A nanobody against Primorskyibacter acylphosphatase

This site on the acylphosphatase from Primorskyibacter poses a mixed chemical problem. Its strands set charged side chains beside a tryptophan and a methionine, while a neighbouring loop combines prolines with polar groups. A binder has to cover the nonpolar patches while replacing the hydrogen bonds that the polar groups make with water. All structures and changes in binding described here come from computation, not experiment.

Target sequence: MTRKIARKARVMGQVQGVAFRTWTQAEARKRDLHGWVRNNDDGSVSAMFIGPEDAVEEMLDRLRDGPGAAAVRDIEVEKLPASPDISGFEITG

Starting nanobody: QVQLVESGGGLVQAGGSLRLSCAASGFTSYIDMMAWYRQAPGKEREWVAAIITGSGETKYADSVKGRFTISRDNAKNTVYLQMNSLKPEDTAVYYCYVIAAYSYWGQGTQVTVSA

This is the structural model for those sequences.
Amino acid sequence: MTRKIARKARVMGQVQGVAFRTWTQAEARKRDLHGWVRNNDDGSVSAMFIGPEDAVEEMLDRLRDGPGAAAVRDIEVEKLPASPDISGFEITG
Amino acid sequence: QVQLVESGGGLVQAGGSLRLSCAASGFTSYIDMMAWYRQAPGKEREWVAAIITGSGETKYADSVKGRFTISRDNAKNTVYLQMNSLKPEDTAVYYCYVIAAYSYWGQGTQVTVSA
């Protein structure tokens, strides 16, 4: 039985204005992941992913690709403690 | 510098109420989520309640649903946990937890519920 985990990612590079958030939402929803994604003031994108470990890790690997117009330079990942049951996957900013 | 300051803990009889506060200061980035966790002696730290800043959505652990209410004062970056109908099982150190550019833990505040 796969344990639910939570990860926070901060994605750096050419990742705003290139449909990164809508792409992330679609990819997360395909995997039944919950959480959010938003733009940061410094040009990076932050996201939180909650779900089975294998699905979350696959999603983190997908972030390195991004949508066609994006150029991901680096991703910082933070392990989070046992997470609340958040509904869906939403763009929050 | 980032600071999380919890207050409002104490000793209370079963059936009573307490209100916890966590004042968040020194944040230079958007705060995504504010939450409360608790840790009873000999147990792992567990999630209690959370509030998502953007949507305003609140979530509760099943063990506290209907008894605890999380709320936030956006102007003050302060999150509250109103705890009603307290039970001895609620005895724990309660921690404020904030997700922003990074995640941050408060120092914790002791809540003790006597029979």
């Amino acid at each position: 039985m796969t344990r639910k985990i939570a990860r926070k990612a901060r994605v750096m590079g050419q990742v705003q204005g290139v449909a990164f958030r809508t792409w992330t939402q679609a990819e997360a929803r395909k995997r039944d992941l919950h959480g959010w994604v938003r733009n940061n003031d410094d040009g990076s994108v932050s996201a939180m992913f909650i779900g089975p470990e294998d699905a979350v890790e696959e999603m983190l690997d997908r972030l390195r690709d991004g949508p066609g117009a994006a150029a991901v330079r680096d991703i910082e990942v933070e392990k989070l403690p046992a997470s609340p049951d958040i509904s869906g996957f939403e763009i929050t900013g | 510098q980032v600071q999380l300051v919890e207050s409002g803990g104490g000793l209370v009889q079963a059936g009573g109420s307490l209100r916890l506060s966590c004042a968040a200061s020194g944040f230079t980035s958007y705060i995504d989520m504010m939450a409360w966790y608790r840790q009873a002696p000999g147990k792992e730290r567990e999630w209690v309640a959370a509030i998502i800043t953007g949507s305003g959505e609140t979530k509760y652990a099943d063990s506290v649903k209907g008894r605890f209410t999380i709320s936030r004062d956006n102007a003050k970056n302060t999150v509250y946990l109103q705890m009603n109908s307290l039970k001895p099982e609620d005895t724990a150190v309660y921690y404020c937890y904030v997700i922003a550019a990074y995640s941050y833990w408060g120092q914790g505040t002791q809540v003790t519920v006597s029979a």

Residues are numbered sequentially along each chain, not by an antibody scheme. At the start, the binder's CDR1 meets target W36 and R38, and its CDR3 meets K8, W36, M48 and E78. CDR2 and the framework lie along the target loop from P81 to S87. Every edit is made in the binder and compared with the parent, the best design so far.

1. S103H, in CDR3, lowers predicted affinity. The serine hydrogen-bonds to target E78, whereas the histidine variant cannot be placed with confidence. The ring may be a poor substitute for a small hydroxyl, but there are no reliable contacts to confirm this. The parent stays.

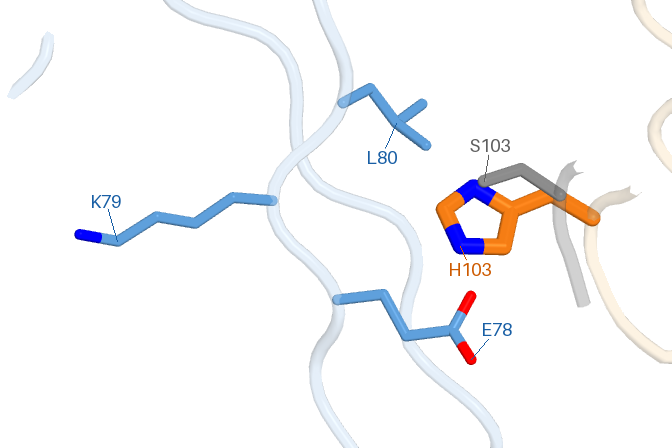
S103H near target E78, K79 and L80, with the old side chain gray, the new one orange and target residues blue, as in all close-ups. In every panel, a dashed line is a polar contact in that particular model; the description keeps to bonds found in a majority of the models.

2. With A100H/Y102I in CDR3, computed binding goes down sharply. In the parent, A100 makes a backbone hydrogen bond to target K8, and Y102 only grazes K8, R10 and E78. The variant's position on the target is uncertain, so contacts cannot explain the loss or assign it to either edit. Both are dropped.

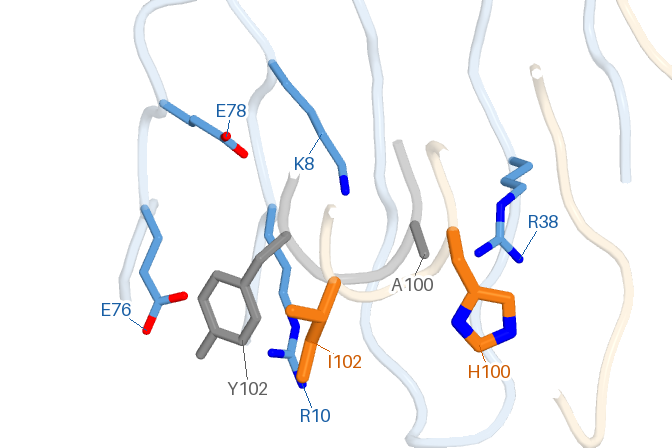
A100H/Y102I with target K8, R10, R38, E76 and E78.

3. S103P makes the modelled interface deteriorate badly, and is discarded. Again no dependable binding geometry emerges. Proline removes the hydroxyl available to target E78, lacks a backbone NH and restricts the chain, any of which could matter here.

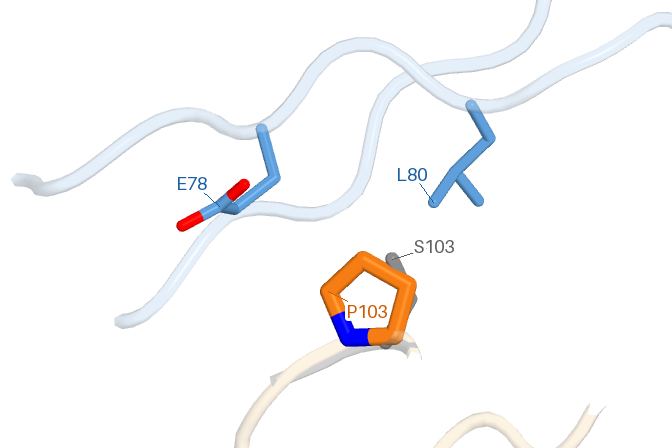
S103P beside target E78 and L80.

4. A50N, in CDR2, raises predicted affinity. The alanine rests against target P84, while the asparagine hydrogen-bonds to the backbone of D85. Binder W47 also gains contact with D85, and binder Y97 with L80. Meanwhile, binder D32 loses its packing against target R38, I99 leaves M48, and A100 loses its bond to K8. An amide that satisfies the loop's backbone seems to outweigh these losses. This design becomes the parent.

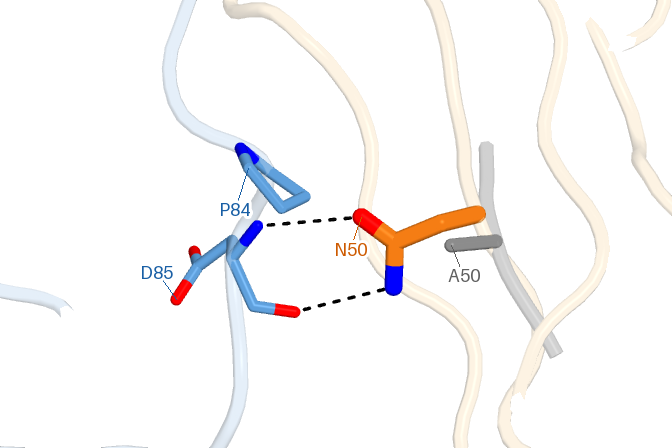
A50N with target P84 and D85.

5. Under A100S/A101M, the modelled interface improves greatly. Binder A100 had come to make only a glancing contact with target K8, and S100 restores the backbone hydrogen bond. M101 keeps the alanine's backbone bond to K8 and extends across target R10, N40 and D42. A flexible, uncharged side chain plausibly suits this patch of mixed charges, though neither edit is tested alone. Both are carried forward.

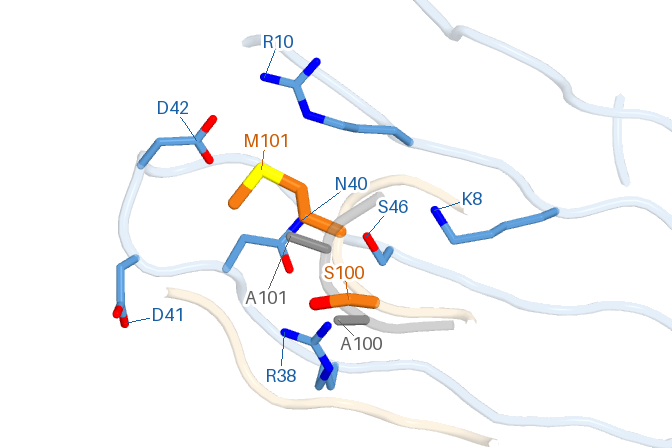
A100S/A101M with target K8, R10, R38, N40, D41, D42 and S46.

6. S103T leaves computed binding about level. Threonine keeps the hydrogen bond to target E78 and adds packing against K8 and E78. Binder I99 regains target M48, but binder Y97 loses a hydrogen bond to E78. Set beside histidine and proline, this suggests that position 103 suits a small hydroxyl side chain. The parent keeps serine.

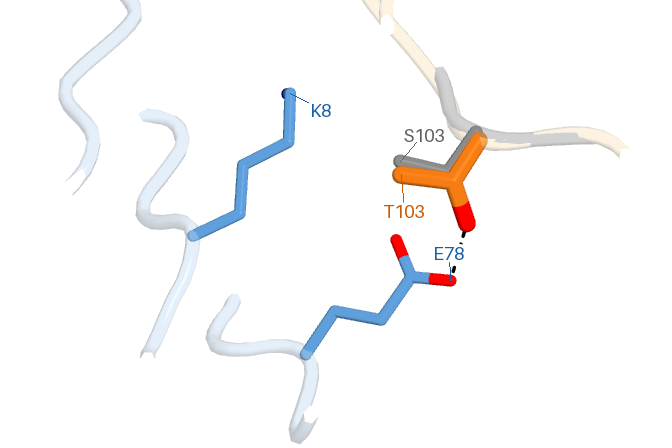
S103T beside target K8 and E78.

7. Predicted affinity hardly moves with Y30W in CDR1. Both rings lie against target R38, as aromatic groups often do with arginine, and the tryptophan variant adds a backbone hydrogen bond to it. The extra contact brings no evident benefit, and tyrosine stays.

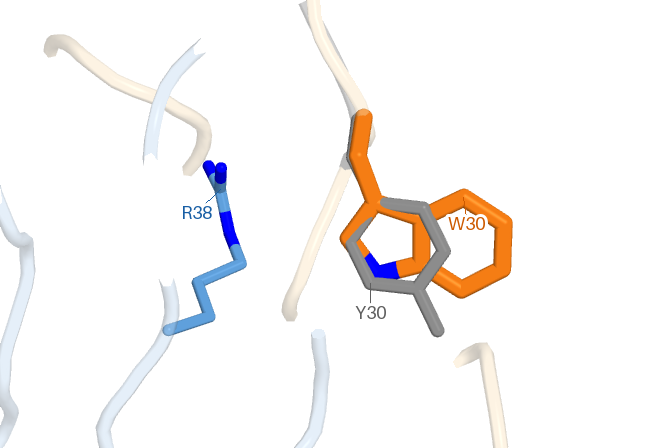
Y30W against target R38.

8. I99A, in CDR3, sends computed binding up. The isoleucine touches target K8 and W36, the alanine only W36. Elsewhere, binder D32 gains hydrogen bonds to target W36 and T92, and binder M33 reaches I86, although Y97 loses its bond to E78. Removing bulk may let CDR1 settle more closely onto the target. A99 joins the parent.

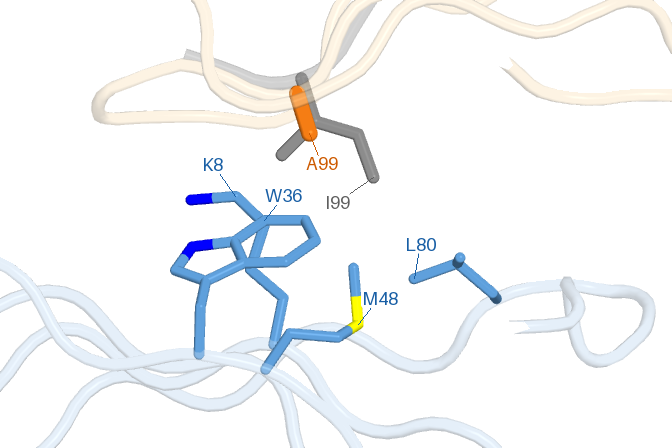
I99A among target K8, W36, M48 and L80.

9. The modelled interface deteriorates with K59Y/S100D. In CDR2, lysine contacts target D85, while tyrosine also reaches I86 and hydrogen-bonds to the backbone of S87. However, binder E57 loses its bonds to S87, and binder M33 leaves I86. D100 keeps the serine's backbone bond to target K8. The tyrosine may displace useful neighbours, or the more negative binder may suit this partly acidic site less well, but the edits are not separated. Neither is kept.

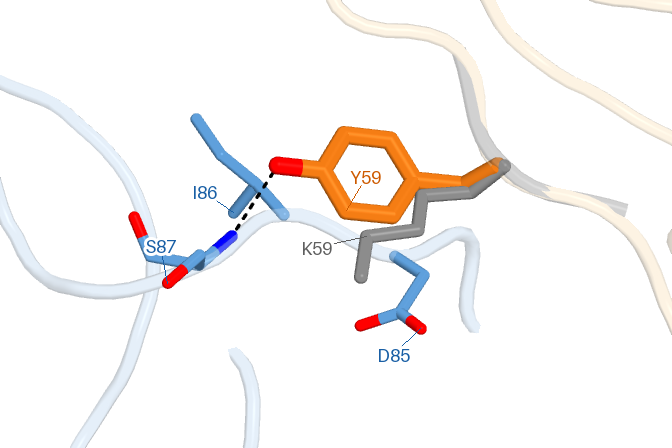
K59Y with target D85, I86 and S87.

10. N50A/M101R brings a steep fall in predicted affinity. Position 50 trades its hydrogen bond to the target's D85 backbone for contact with P84. R101 retains the methionine's backbone bonds to target K8 and S46 and forms a salt bridge with D42, but no longer touches R10. Binder M33, Y37 and S103 also lose contacts, while W105 gains a bond to target E78. The salt bridge does not rescue the pair, and the parent stands.

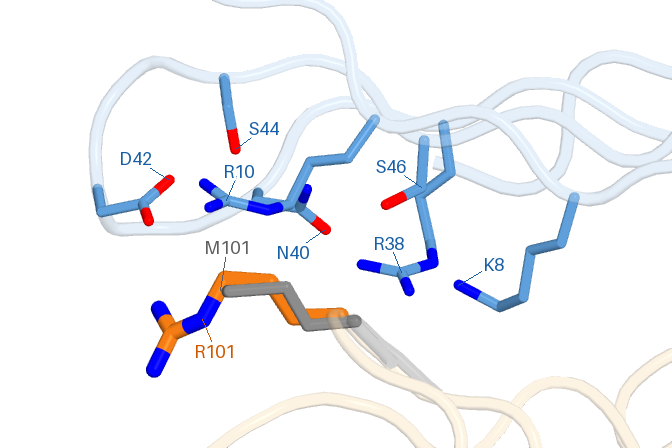
M101R with target K8, R10, R38, N40, D42, S44 and S46.

11. Computed binding goes far down with N50A/I52L, both in CDR2. A50 loses the bond to target D85 and finds no lasting contact. L52 touches target I86, as the isoleucine does, and also W36. Binder K59 gains contact with I86 as M33 loses it. The missing asparagine, shared with the previous trial, is the likelier cause. The pair is dropped.

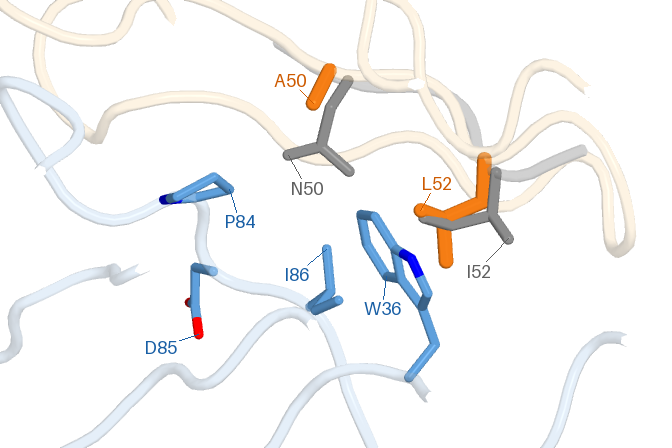
N50A/I52L with target W36, P84, D85 and I86.

12. M33F/I52L leaves the modelled interface about as good as the parent's. In CDR1, F33 keeps the methionine's contacts with target W36, P84 and I86 and adds M48. L52 extends from I86 to W36 and E90. Contacts shift elsewhere too, with binder D32 losing its bond to target W36 and binder M101 leaving R10. This largely nonpolar patch appears to accept other hydrophobic shapes without rewarding them. The parent is unchanged.

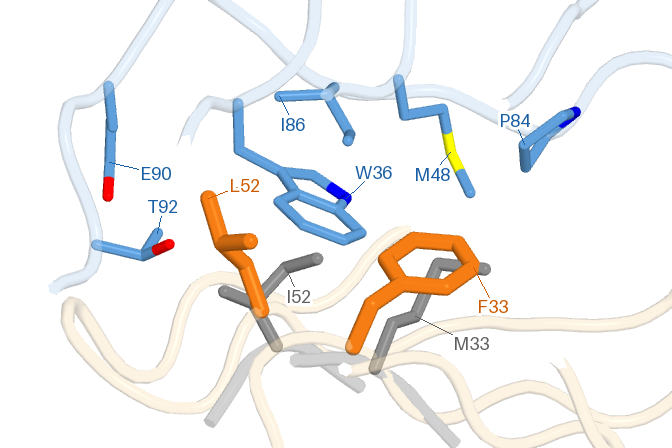
M33F/I52L with target W36, M48, P84, I86, E90 and T92.

13. N50A alone makes predicted affinity fall heavily. The bond to the target's D85 backbone disappears with no steady replacement at that position. Binder Y37 also loses its bond to the A82 backbone, and M33 its contact with I86, suggesting that the asparagine helps seat the whole target loop. This edit could by itself account for trials 10 and 11, so they say little against M101R or I52L. N50 stays.

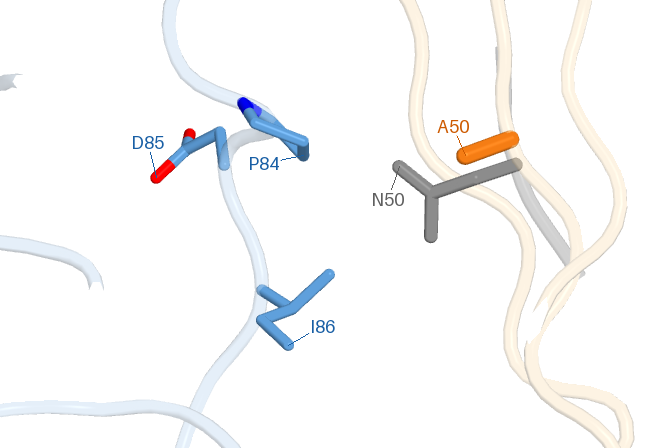
N50A beside target P84, D85 and I86.

14. With D32G in CDR1, computed binding goes down by a wide margin. The aspartate forms a salt bridge with target R38 and hydrogen bonds to W36 and T92, while glycine only skims these residues. New contacts from binder I31, M33 and S55 do not compensate. Losing a well-matched carboxylate is the probable cause, perhaps compounded by glycine's flexibility. D32 is retained.

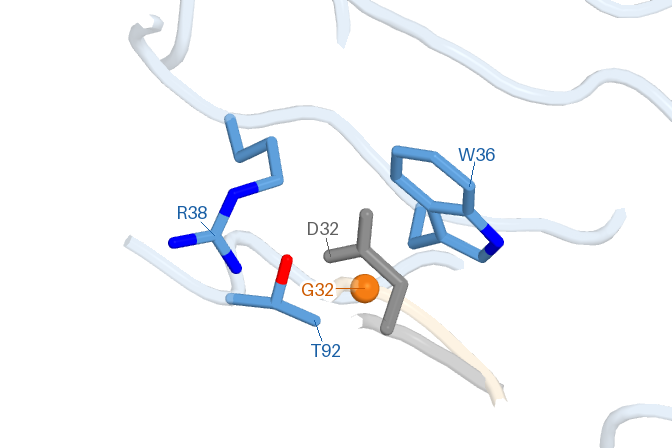
D32G with target W36, R38 and T92.

15. E57D, in CDR2, has little effect on predicted affinity. The glutamate hydrogen-bonds to the side chain and backbone of target S87, whereas the shorter aspartate holds no persistent contact. Those bonds apparently contribute little, perhaps because water replaces them readily, so their loss is a doubtful explanation for trial 9. The parent keeps E57.

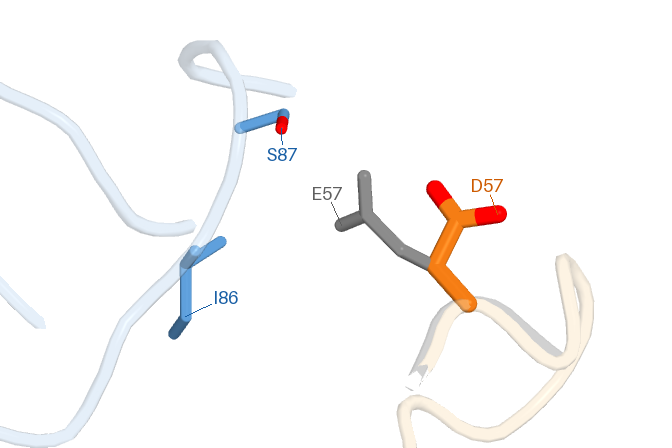
E57D near target I86 and S87.

16. N50A/Y102P causes the modelled interface to deteriorate severely. Position 50 again loses its bond to target D85. Binder Y102 now lies against target R10 and hydrogen-bonds to it, and proline keeps neither interaction. Binder D32 also loses its bonds to target W36 and T92. Since N50A alone produces a large loss, the proline's share is unknown. Neither edit is kept.

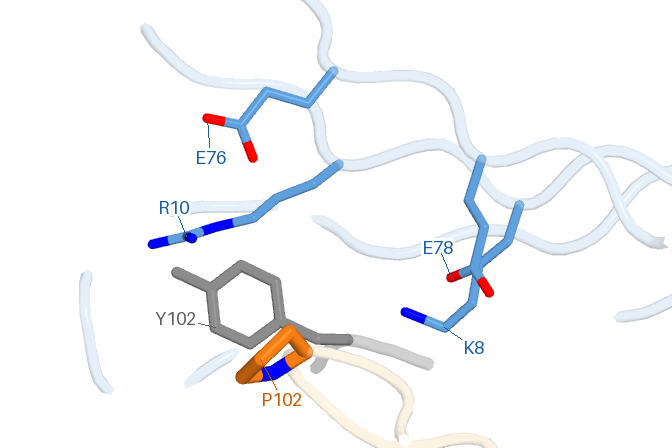
Y102P with target K8, R10, E76 and E78.

The best design is the one from trial 8, carrying A50N/I99A/A100S/A101M. Its predicted binding is far better than the starting nanobody's, and its interface is modelled with confidence.

Final nanobody: QVQLVESGGGLVQAGGSLRLSCAASGFTSYIDMMAWYRQAPGKEREWVANIITGSGETKYADSVKGRFTISRDNAKNTVYLQMNSLKPEDTAVYYCYVASMYSYWGQGTQVTVSA

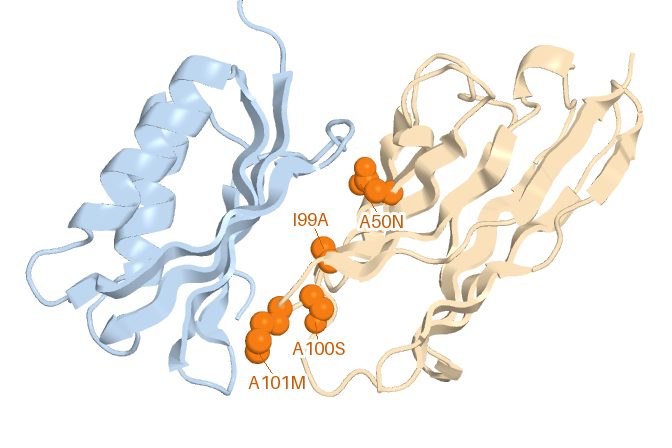
The final complex, with the target pale blue, the binder pale orange and side chains that differ from the start shown as orange spheres.

The predictions favor a binder with well-placed polar anchors in both CDR1 and CDR2. The clearest are an aspartate at binder position 32, facing target R38, W36 and T92, and an asparagine at 50, bonded to the backbone of target D85. In CDR3 they favor alanine over isoleucine at 99, beside target W36, and serine or threonine at 103, beside E78. S100 and M101 are supported as a pair, with backbone bonds to target K8 and the methionine spread over R10, N40 and D42.

Other positions look more tolerant. Tyrosine and tryptophan both serve at binder position 30, either acid serves at 57, and phenylalanine at 33 with leucine at 52 can cover target W36 and I86. Framework Y37, W47 and W105 line the target loop but are untested. The predictions argue against glycine at 32, alanine at 50, histidine or proline at 103, and the pairs A100H/Y102I and K59Y/S100D. They also give no reason to add bulk merely for extra contacts, which repeatedly leave computed binding no better.